The starting design is a 94-residue helical minibinder set against an AlpA family transcriptional regulator from Pelomonas saccharophila.

Target sequence: METLLSAQEVAALLKVSLRKFEQMVKDGKAPPHIRLGRLRRWPVEEVNEWMDERLREGAGAPHVGEEEN

Starting binder sequence: GPLPPPTEEEMSEALLYASSVAMEMLPDPNFISPEARALMARLAAQEGTEEEQLAQVDQLTDPEQRRFARKIVRAAFMYLEGGDLDEIDILMAQ

Co-folded model of the target and the binder:
């Protein structure tokens, strides 16, 4: 079972405004989501993986080397 | 046949987004009257067409609150229709 987050909930986790988060989504710079009708939902595991990748980028981690699962 | 109206949950999320844009553009967050706040909460908790919601907005007593709330409702329906976020920003800035 995965917890599904709304855009507002993800924005709160990232400590950005909802408007900023929606701009990130528009720009393709946000975690992946699924659609349920007009609603969009972000699985919490995908958000965590996305944040982890961003932290590695900020630490100067290799930008080309892909991680093994 | 006609498109189904937005669900209550869809309406709530759209009004939340439109309100967040509006709040970022306000110099004073206390601009929004208690009457308008109560209205926005009711609109977010119900189904309805844009026409139906605008009719409720038009019952607000303060004309500046009516103008502000109308923009939020219109922006919410633009959001629901997959509208361009830049167009919502333009509407809100007017």
């Amino acid at each position: 079972m995965e917890t599904l987050l709304s855009a507002q909930e993800v924005a709160a986790l990232l400590k950005v405004s909802l408007r900023k988060f929606e701009q990130m989504v528009k720009d393709g710079k946000a975690p992946p989501h699924i659609r349920l009708g007009r609603l969009r939902r972000w699985p919490v595991e995908e958000v965590n993986e996305w944040m982890d990748e961003r932290l590695r980028e900020g630490a100067g981690a290799p930008h080309v080397g892909e991680e093994e699962n | 046949g006609p498109l189904p109206p937005p669900t209550e949950e869809e309406m709530s999320e759209a009004l939340l987004y439109a309100s967040s844009v509006a709040m970022e553009m306000l110099p004073d967050p206390n601009f929004i009257s208690p009457e308008a706040r109560a209205l926005m909460a009711r609109l977010a908790a119900q189904e309805g067409t844009e026409e139906e919601q605008l009719a409720q907005v038009d019952q607000l007593t303060d004309p500046e609150q009516r103008r502000f709330a109308r923009k939020i409702v219109r922006a919410a329906f633009m959001y629901l229709e997959g509208g361009d976020l830049d167009e919502i920003d333009i509407l809100m800035a007017q």

The binder's N-terminal loop and the start of helix 1 lie against the target's Arg38, Leu39 and Arg41, and the rest of that helix runs past the target's Leu18 and Arg19. Binder helices 4 and 5 and the loop between them reach the target's Arg19, Glu22, Lys26, Arg38 and Arg40. All structures and effects on binding are computed estimates, untested by experiment. Each round mutates the template, the best binder so far, and is judged against it.

The first round is P6D/L16R. Binder Pro6, in the N-terminal loop, only grazes target Arg38, while Leu16 in helix 1 rests on target Gln8 and Leu18. The predicted effect is a sharp reduction in binding, and no reliable pose emerges. Arginine may be unwelcome beside a leucine on an already basic surface, but the two mutations cannot be separated.

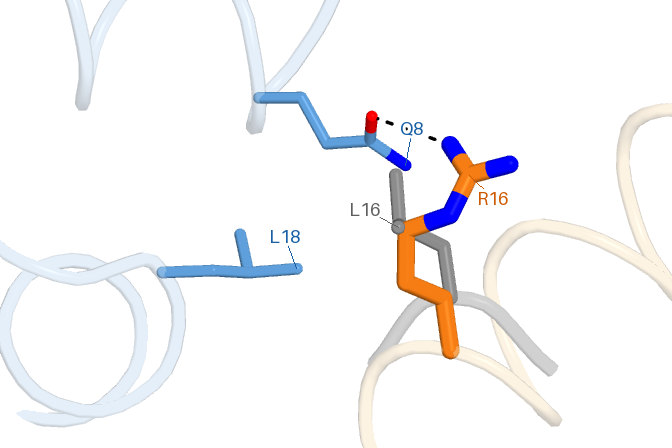
L16R beside target Gln8 and Leu18, with the old side chain gray, the new one orange and target residues blue. In every panel, a dashed line is a polar contact in that particular model; the discussion ignores those that don't recur across predictions.

E13D shortens a helix 1 glutamate that lies against target Leu39 and forms a salt bridge with Arg41. The variant is predicted to bind about as strongly as the template. Asp13 gives up Leu39 but keeps the bridge, and the backbone of binder Pro5 gains a hydrogen bond to target Arg38. Charge seems to matter more here than length.

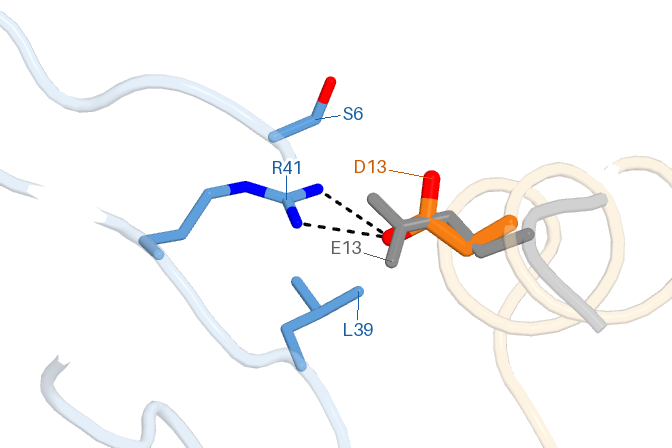
E13D with target Ser6, Leu39 and Arg41.

D89P replaces the helix 5 aspartate that pairs with target Arg19. Computed affinity sinks below the template's, and the binder's placement becomes uncertain. Proline removes the charge and, lacking an amide hydrogen, may also distort the helix.

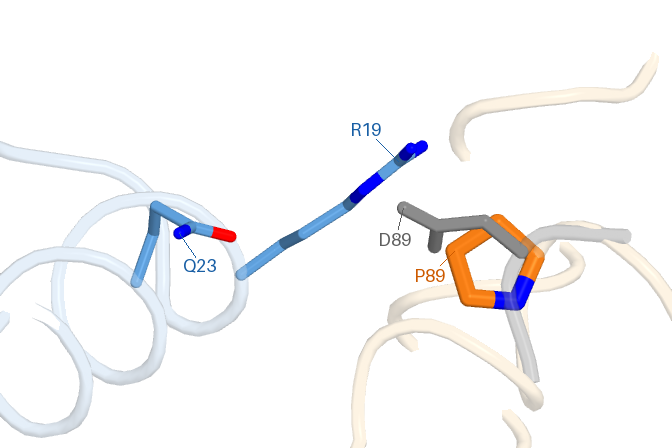
D89P with target Arg19 and Gln23.

A45G alters a helix 2 alanine with no consistent target contact. The variant likely ranks alongside the template. Gly45 makes no lasting contact either, and any cost to helix stability does not show.

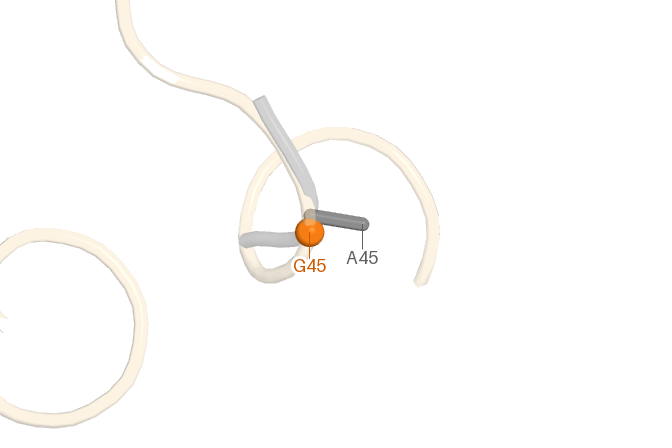
A45G, with no target residue close enough to draw.

Next comes Y79G/D84Y. Binder Tyr79, in helix 4, leans on target Glu22 and hydrogen-bonds to both Glu22 and Arg40, while Asp84 in the following loop pairs with target Lys26. In silico, affinity declines, and the complex has no dependable pose. Losing the ring, its hydroxyl or the neighboring charge could each be responsible.

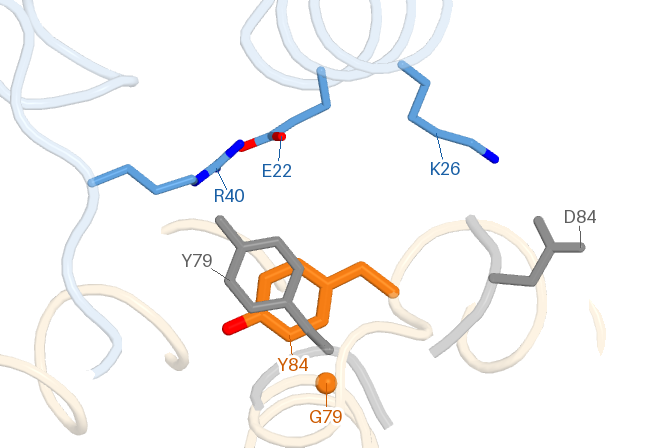
Y79G/D84Y with target Glu22, Lys26 and Arg40.

E13S puts a small, neutral side chain in place of the glutamate touching target Leu39 and Arg41. The binder's modeled hold is weaker. Ser13 only brushes Leu39 and forms no salt bridge. Since aspartate is tolerated, the missing charge is the likely cause.

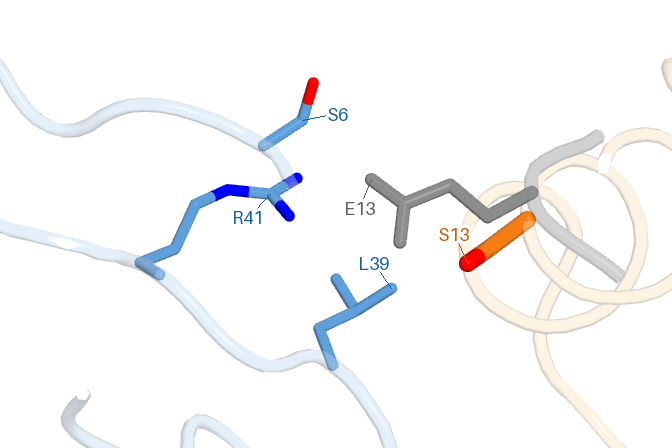
E13S with target Ser6, Leu39 and Arg41.

Y79G now comes alone, removing the tyrosine that links target Glu22 and Arg40. This reduces predicted binding, and the pose is again unresolved. The mutation is therefore harmful without D84Y, probably because glycine drops both packing and hydrogen bonds and favors a helix poorly.

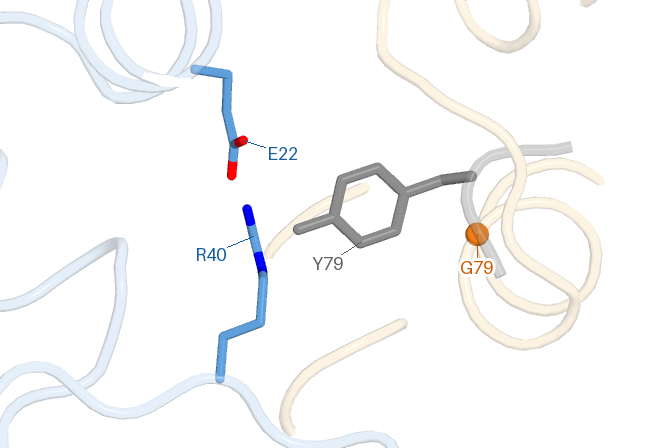
Y79G with target Glu22 and Arg40.

P5N/D89F changes a loop proline at the fringe of target Arg38 and the aspartate paired with Arg19. The variant is expected to bind about as well as the template. Asn5 stays marginal, while Phe89 settles against target Leu18, Arg19 and Glu22. Binder Glu24 shifts from Arg19 toward target Ser17 and the Leu18 backbone, binder Tyr17 gains a hydrogen bond to Glu22, and Leu16 leaves target Gln8. New contacts may offset the lost salt bridges, which suggests that proline's cost at 89 goes beyond charge.

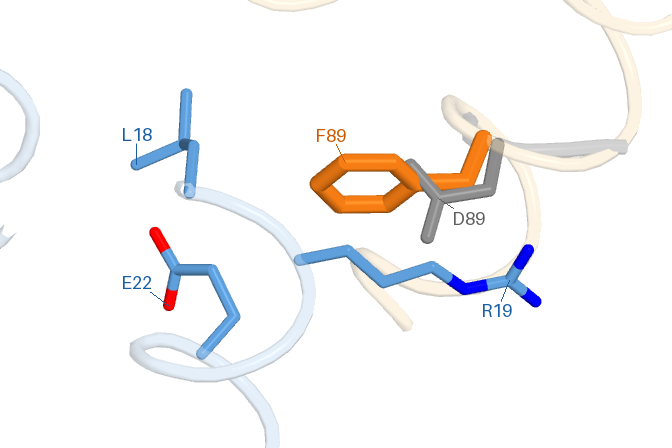
D89F with target Leu18, Arg19 and Glu22, the old binder superimposed on the new pose.

E13R reverses the charge of the glutamate facing target Leu39 and Arg41. Predicted affinity falls far below the template's, with no credible pose. Repulsion from Arg41 would fit the whole series: acids work, a neutral residue costs something and a base costs much more.

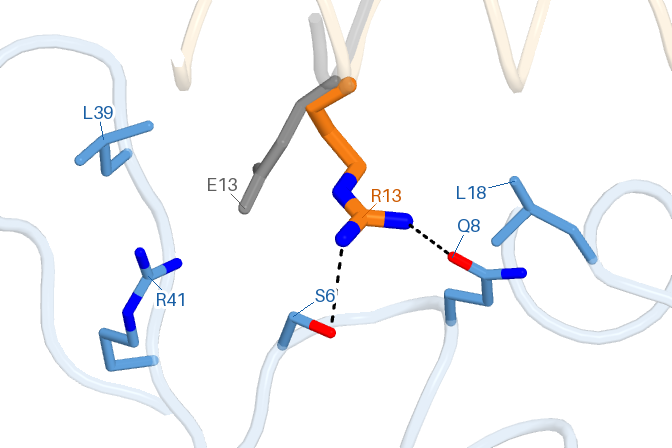
E13R with target Gln8, Leu18, Leu39 and Arg41.

P6D/S20D combines the loop proline skimming target Arg38 with a helix 1 serine that sits against target Leu18. The variant likely ranks far below the template, and its position cannot be fixed with confidence. Burying a carboxylate against leucine would be costly, but P6D appears in both this pair and the first and could contribute to either loss.

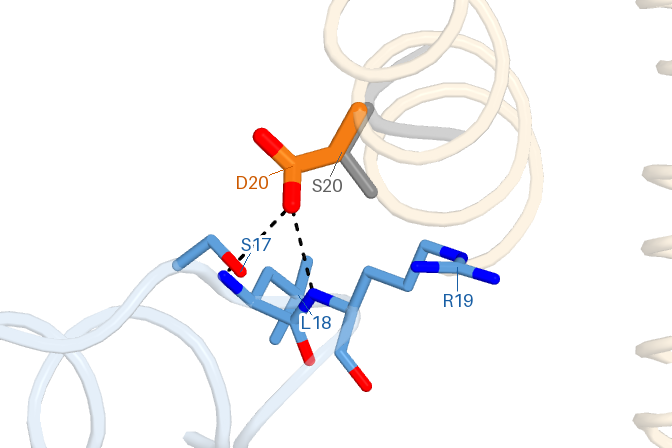
S20D with target Ser17, Leu18 and Arg19.

E13D/L16A shortens two helix 1 residues, the glutamate at target Leu39 and Arg41 and the leucine on Gln8 and Leu18. In silico, affinity improves, and this variant becomes the template. Asp13 keeps its salt bridge, and Ala16 has only glancing contact. Binder Tyr17 now also meets target Arg19, and Ser20 hydrogen-bonds to that residue's backbone, although binder Glu9 loses Arg41 and Leu80 loses Arg38. Since E13D alone is neutral, the gain probably comes from L16A or the combination, perhaps by letting helix 1 seat more closely.

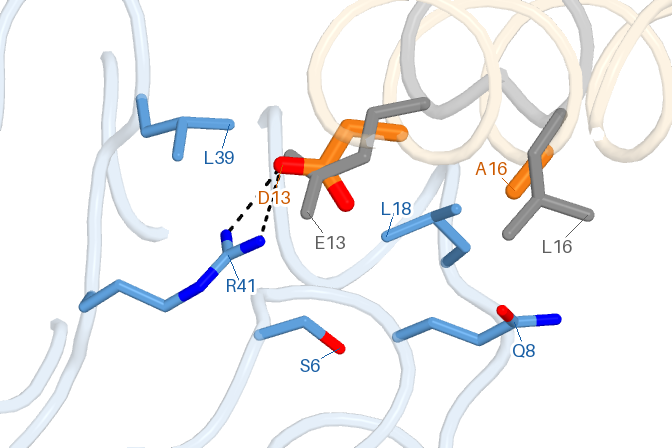
E13D/L16A with target Gln8, Leu18, Leu39 and Arg41.

L85H changes the first residue of helix 5, a leucine lying on target Glu22 and Lys26. The predicted hold weakens. His85 touches the same residues, so the contacts alone do not explain the loss.

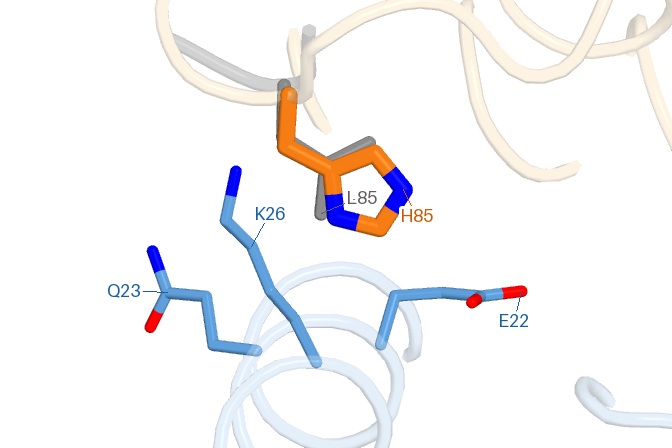
L85H with target Glu22, Gln23 and Lys26.

E24D shortens the helix 1 glutamate that hydrogen-bonds to target Ser17 and both lies along and pairs with Arg19. It does essentially nothing to predicted binding. Asp24 keeps Arg19 but loses Ser17, suggesting that this hydrogen bond is dispensable.

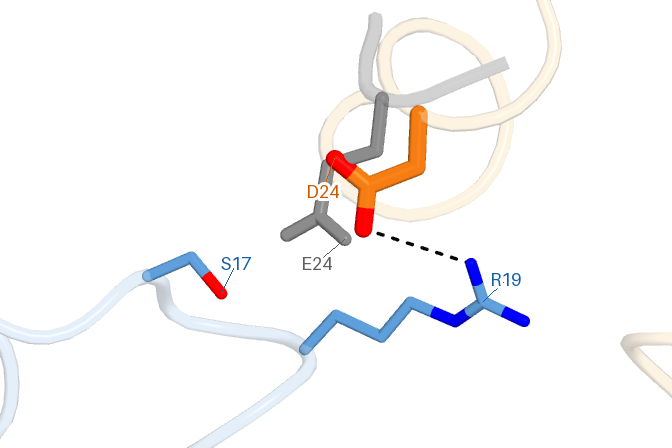
E24D with target Ser17 and Arg19.

In P4V/E10A, the binder's loop residue Pro4 has a backbone hydrogen bond to target Arg38, and Glu10 in helix 1 pairs with Arg38 while resting on it and on Leu39. The variant is predicted to bind far less strongly. Val4 scarcely reaches Arg38, and Ala10 retains only a trace of contact with Leu39. Releasing Arg38 probably explains the drop, though neither mutation is isolated.

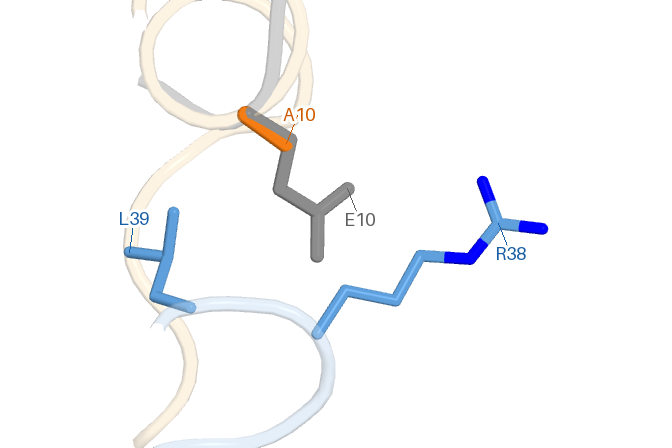
E10A with target Arg38 and Leu39.

L85P returns to the leucine on target Glu22 and Lys26. Computed affinity rises above the template's, and the mutation is carried forward. Pro85 touches only Lys26, so extra contact is not the reason. Proline often suits the start of a helix and may steady the binder's flanking Asp84 and Asp86, which histidine would not do. Position 89, by contrast, lies further into the helix.

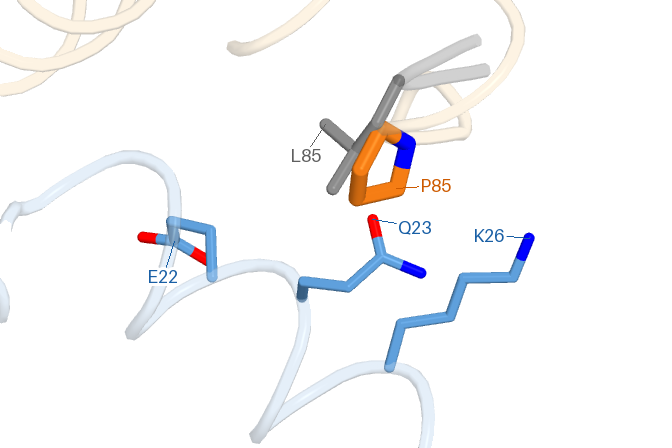
L85P with target Glu22, Gln23 and Lys26.

G48L replaces a binder loop glycine that has no regular contact with the target. The variant likely ranks above the template and takes its place. Leu48 makes no stable contact either, so the interface offers no explanation; an effect on the binder's own fold is possible.

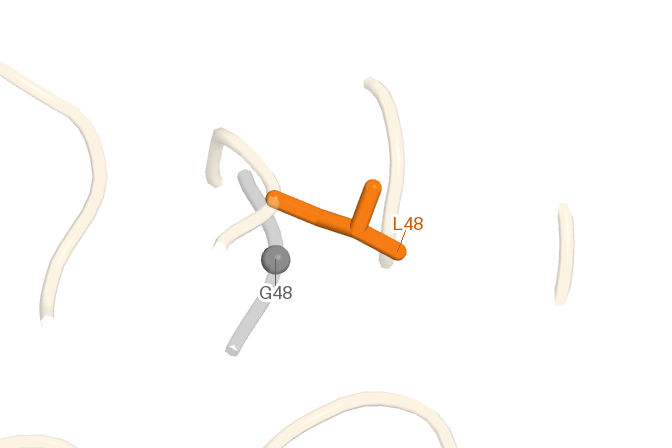
G48L, with no target residue near enough to draw.

Y17E exchanges the helix 1 tyrosine spread across target Leu18, Arg19 and Glu22 for an acid. In silico, affinity declines steeply, leaving no trustworthy pose. Glutamate probably fails to replace the ring's broad packing and may repel Glu22.

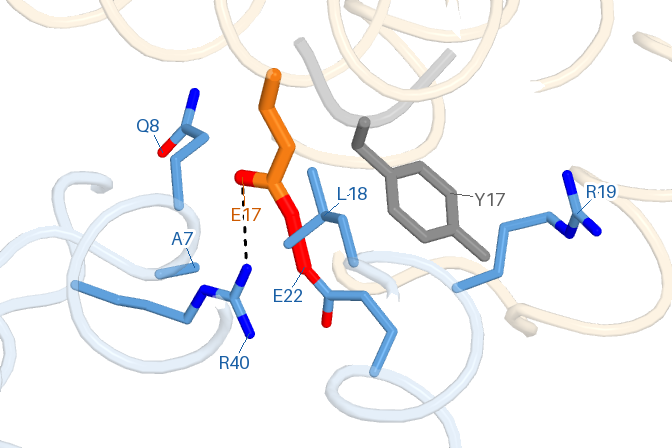
Y17E with target Leu18, Arg19, Glu22 and Arg40.

E24M/D86E alters the glutamate engaging target Ser17 and Arg19, along with a helix 5 aspartate paired with Lys26. The modeled hold is weaker. Met24 still lies on Arg19 but has neither the salt bridge nor the hydrogen bond. Glu86 keeps its bridge, and binder Pro85 picks up target Glu22. The lost charge at 24 is the likelier cause, although D86E is not tried alone.

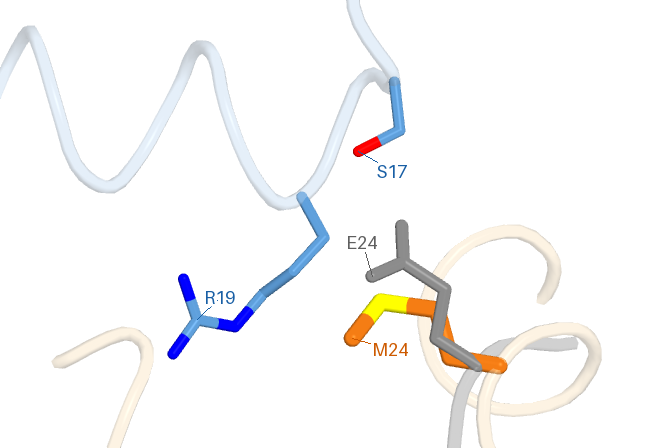
E24M with target Ser17 and Arg19.

E24D is tried on the current template, where Glu24 still contacts target Ser17 and Arg19. Predicted binding is again essentially unchanged. Asp24 retains the packing and salt bridge with Arg19, supporting the view that either acid serves. The template keeps Glu24.

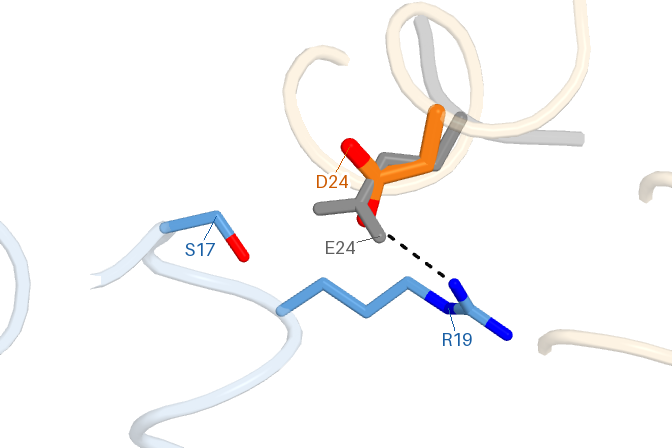
E24D with target Ser17 and Arg19.

The best design carries E13D/L16A/G48L/L85P and is predicted to bind far better than the start, with a confidently modeled interface. In it, binder Glu9 again pairs with target Arg41, Leu80 again touches Arg38, and Met25 rests on Arg19.

Final binder sequence: GPLPPPTEEEMSDALAYASSVAMEMLPDPNFISPEARALMARLAAQELTEEEQLAQVDQLTDPEQRRFARKIVRAAFMYLEGGDPDEIDILMAQ

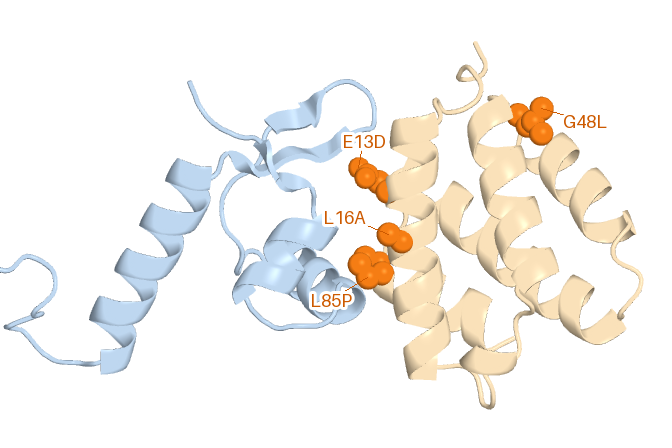
The final complex, with the target pale blue, the binder pale orange and side chains that differ from the start as orange spheres.

For this target, the predictions favor acidic side chains facing its basic residues, with tyrosines covering the surface around its Glu22. On the binder, that means an acid at 13 for target Arg41, an acid at 24 for Arg19, and Pro4 and Glu10 kept together for Arg38. Binder Tyr17 should stay over target Leu18, Arg19 and Glu22, and Tyr79 between Glu22 and Arg40. Binder Asp84 and Asp86 pair with target Lys26, though their individual worth is untested.

The models also favor alanine at binder position 16 alongside Asp13, proline at 85 and, for unclear reasons, leucine at 48. Position 89 accepts aspartate or, at least with P5N, phenylalanine. They disfavor serine and especially arginine at 13, glutamate at 17, glycine at 79, histidine at 85 and proline at 89. Aspartate at 6 or 20, arginine at 16 and methionine at 24 remain suspect, with predicted losses seen only in combination.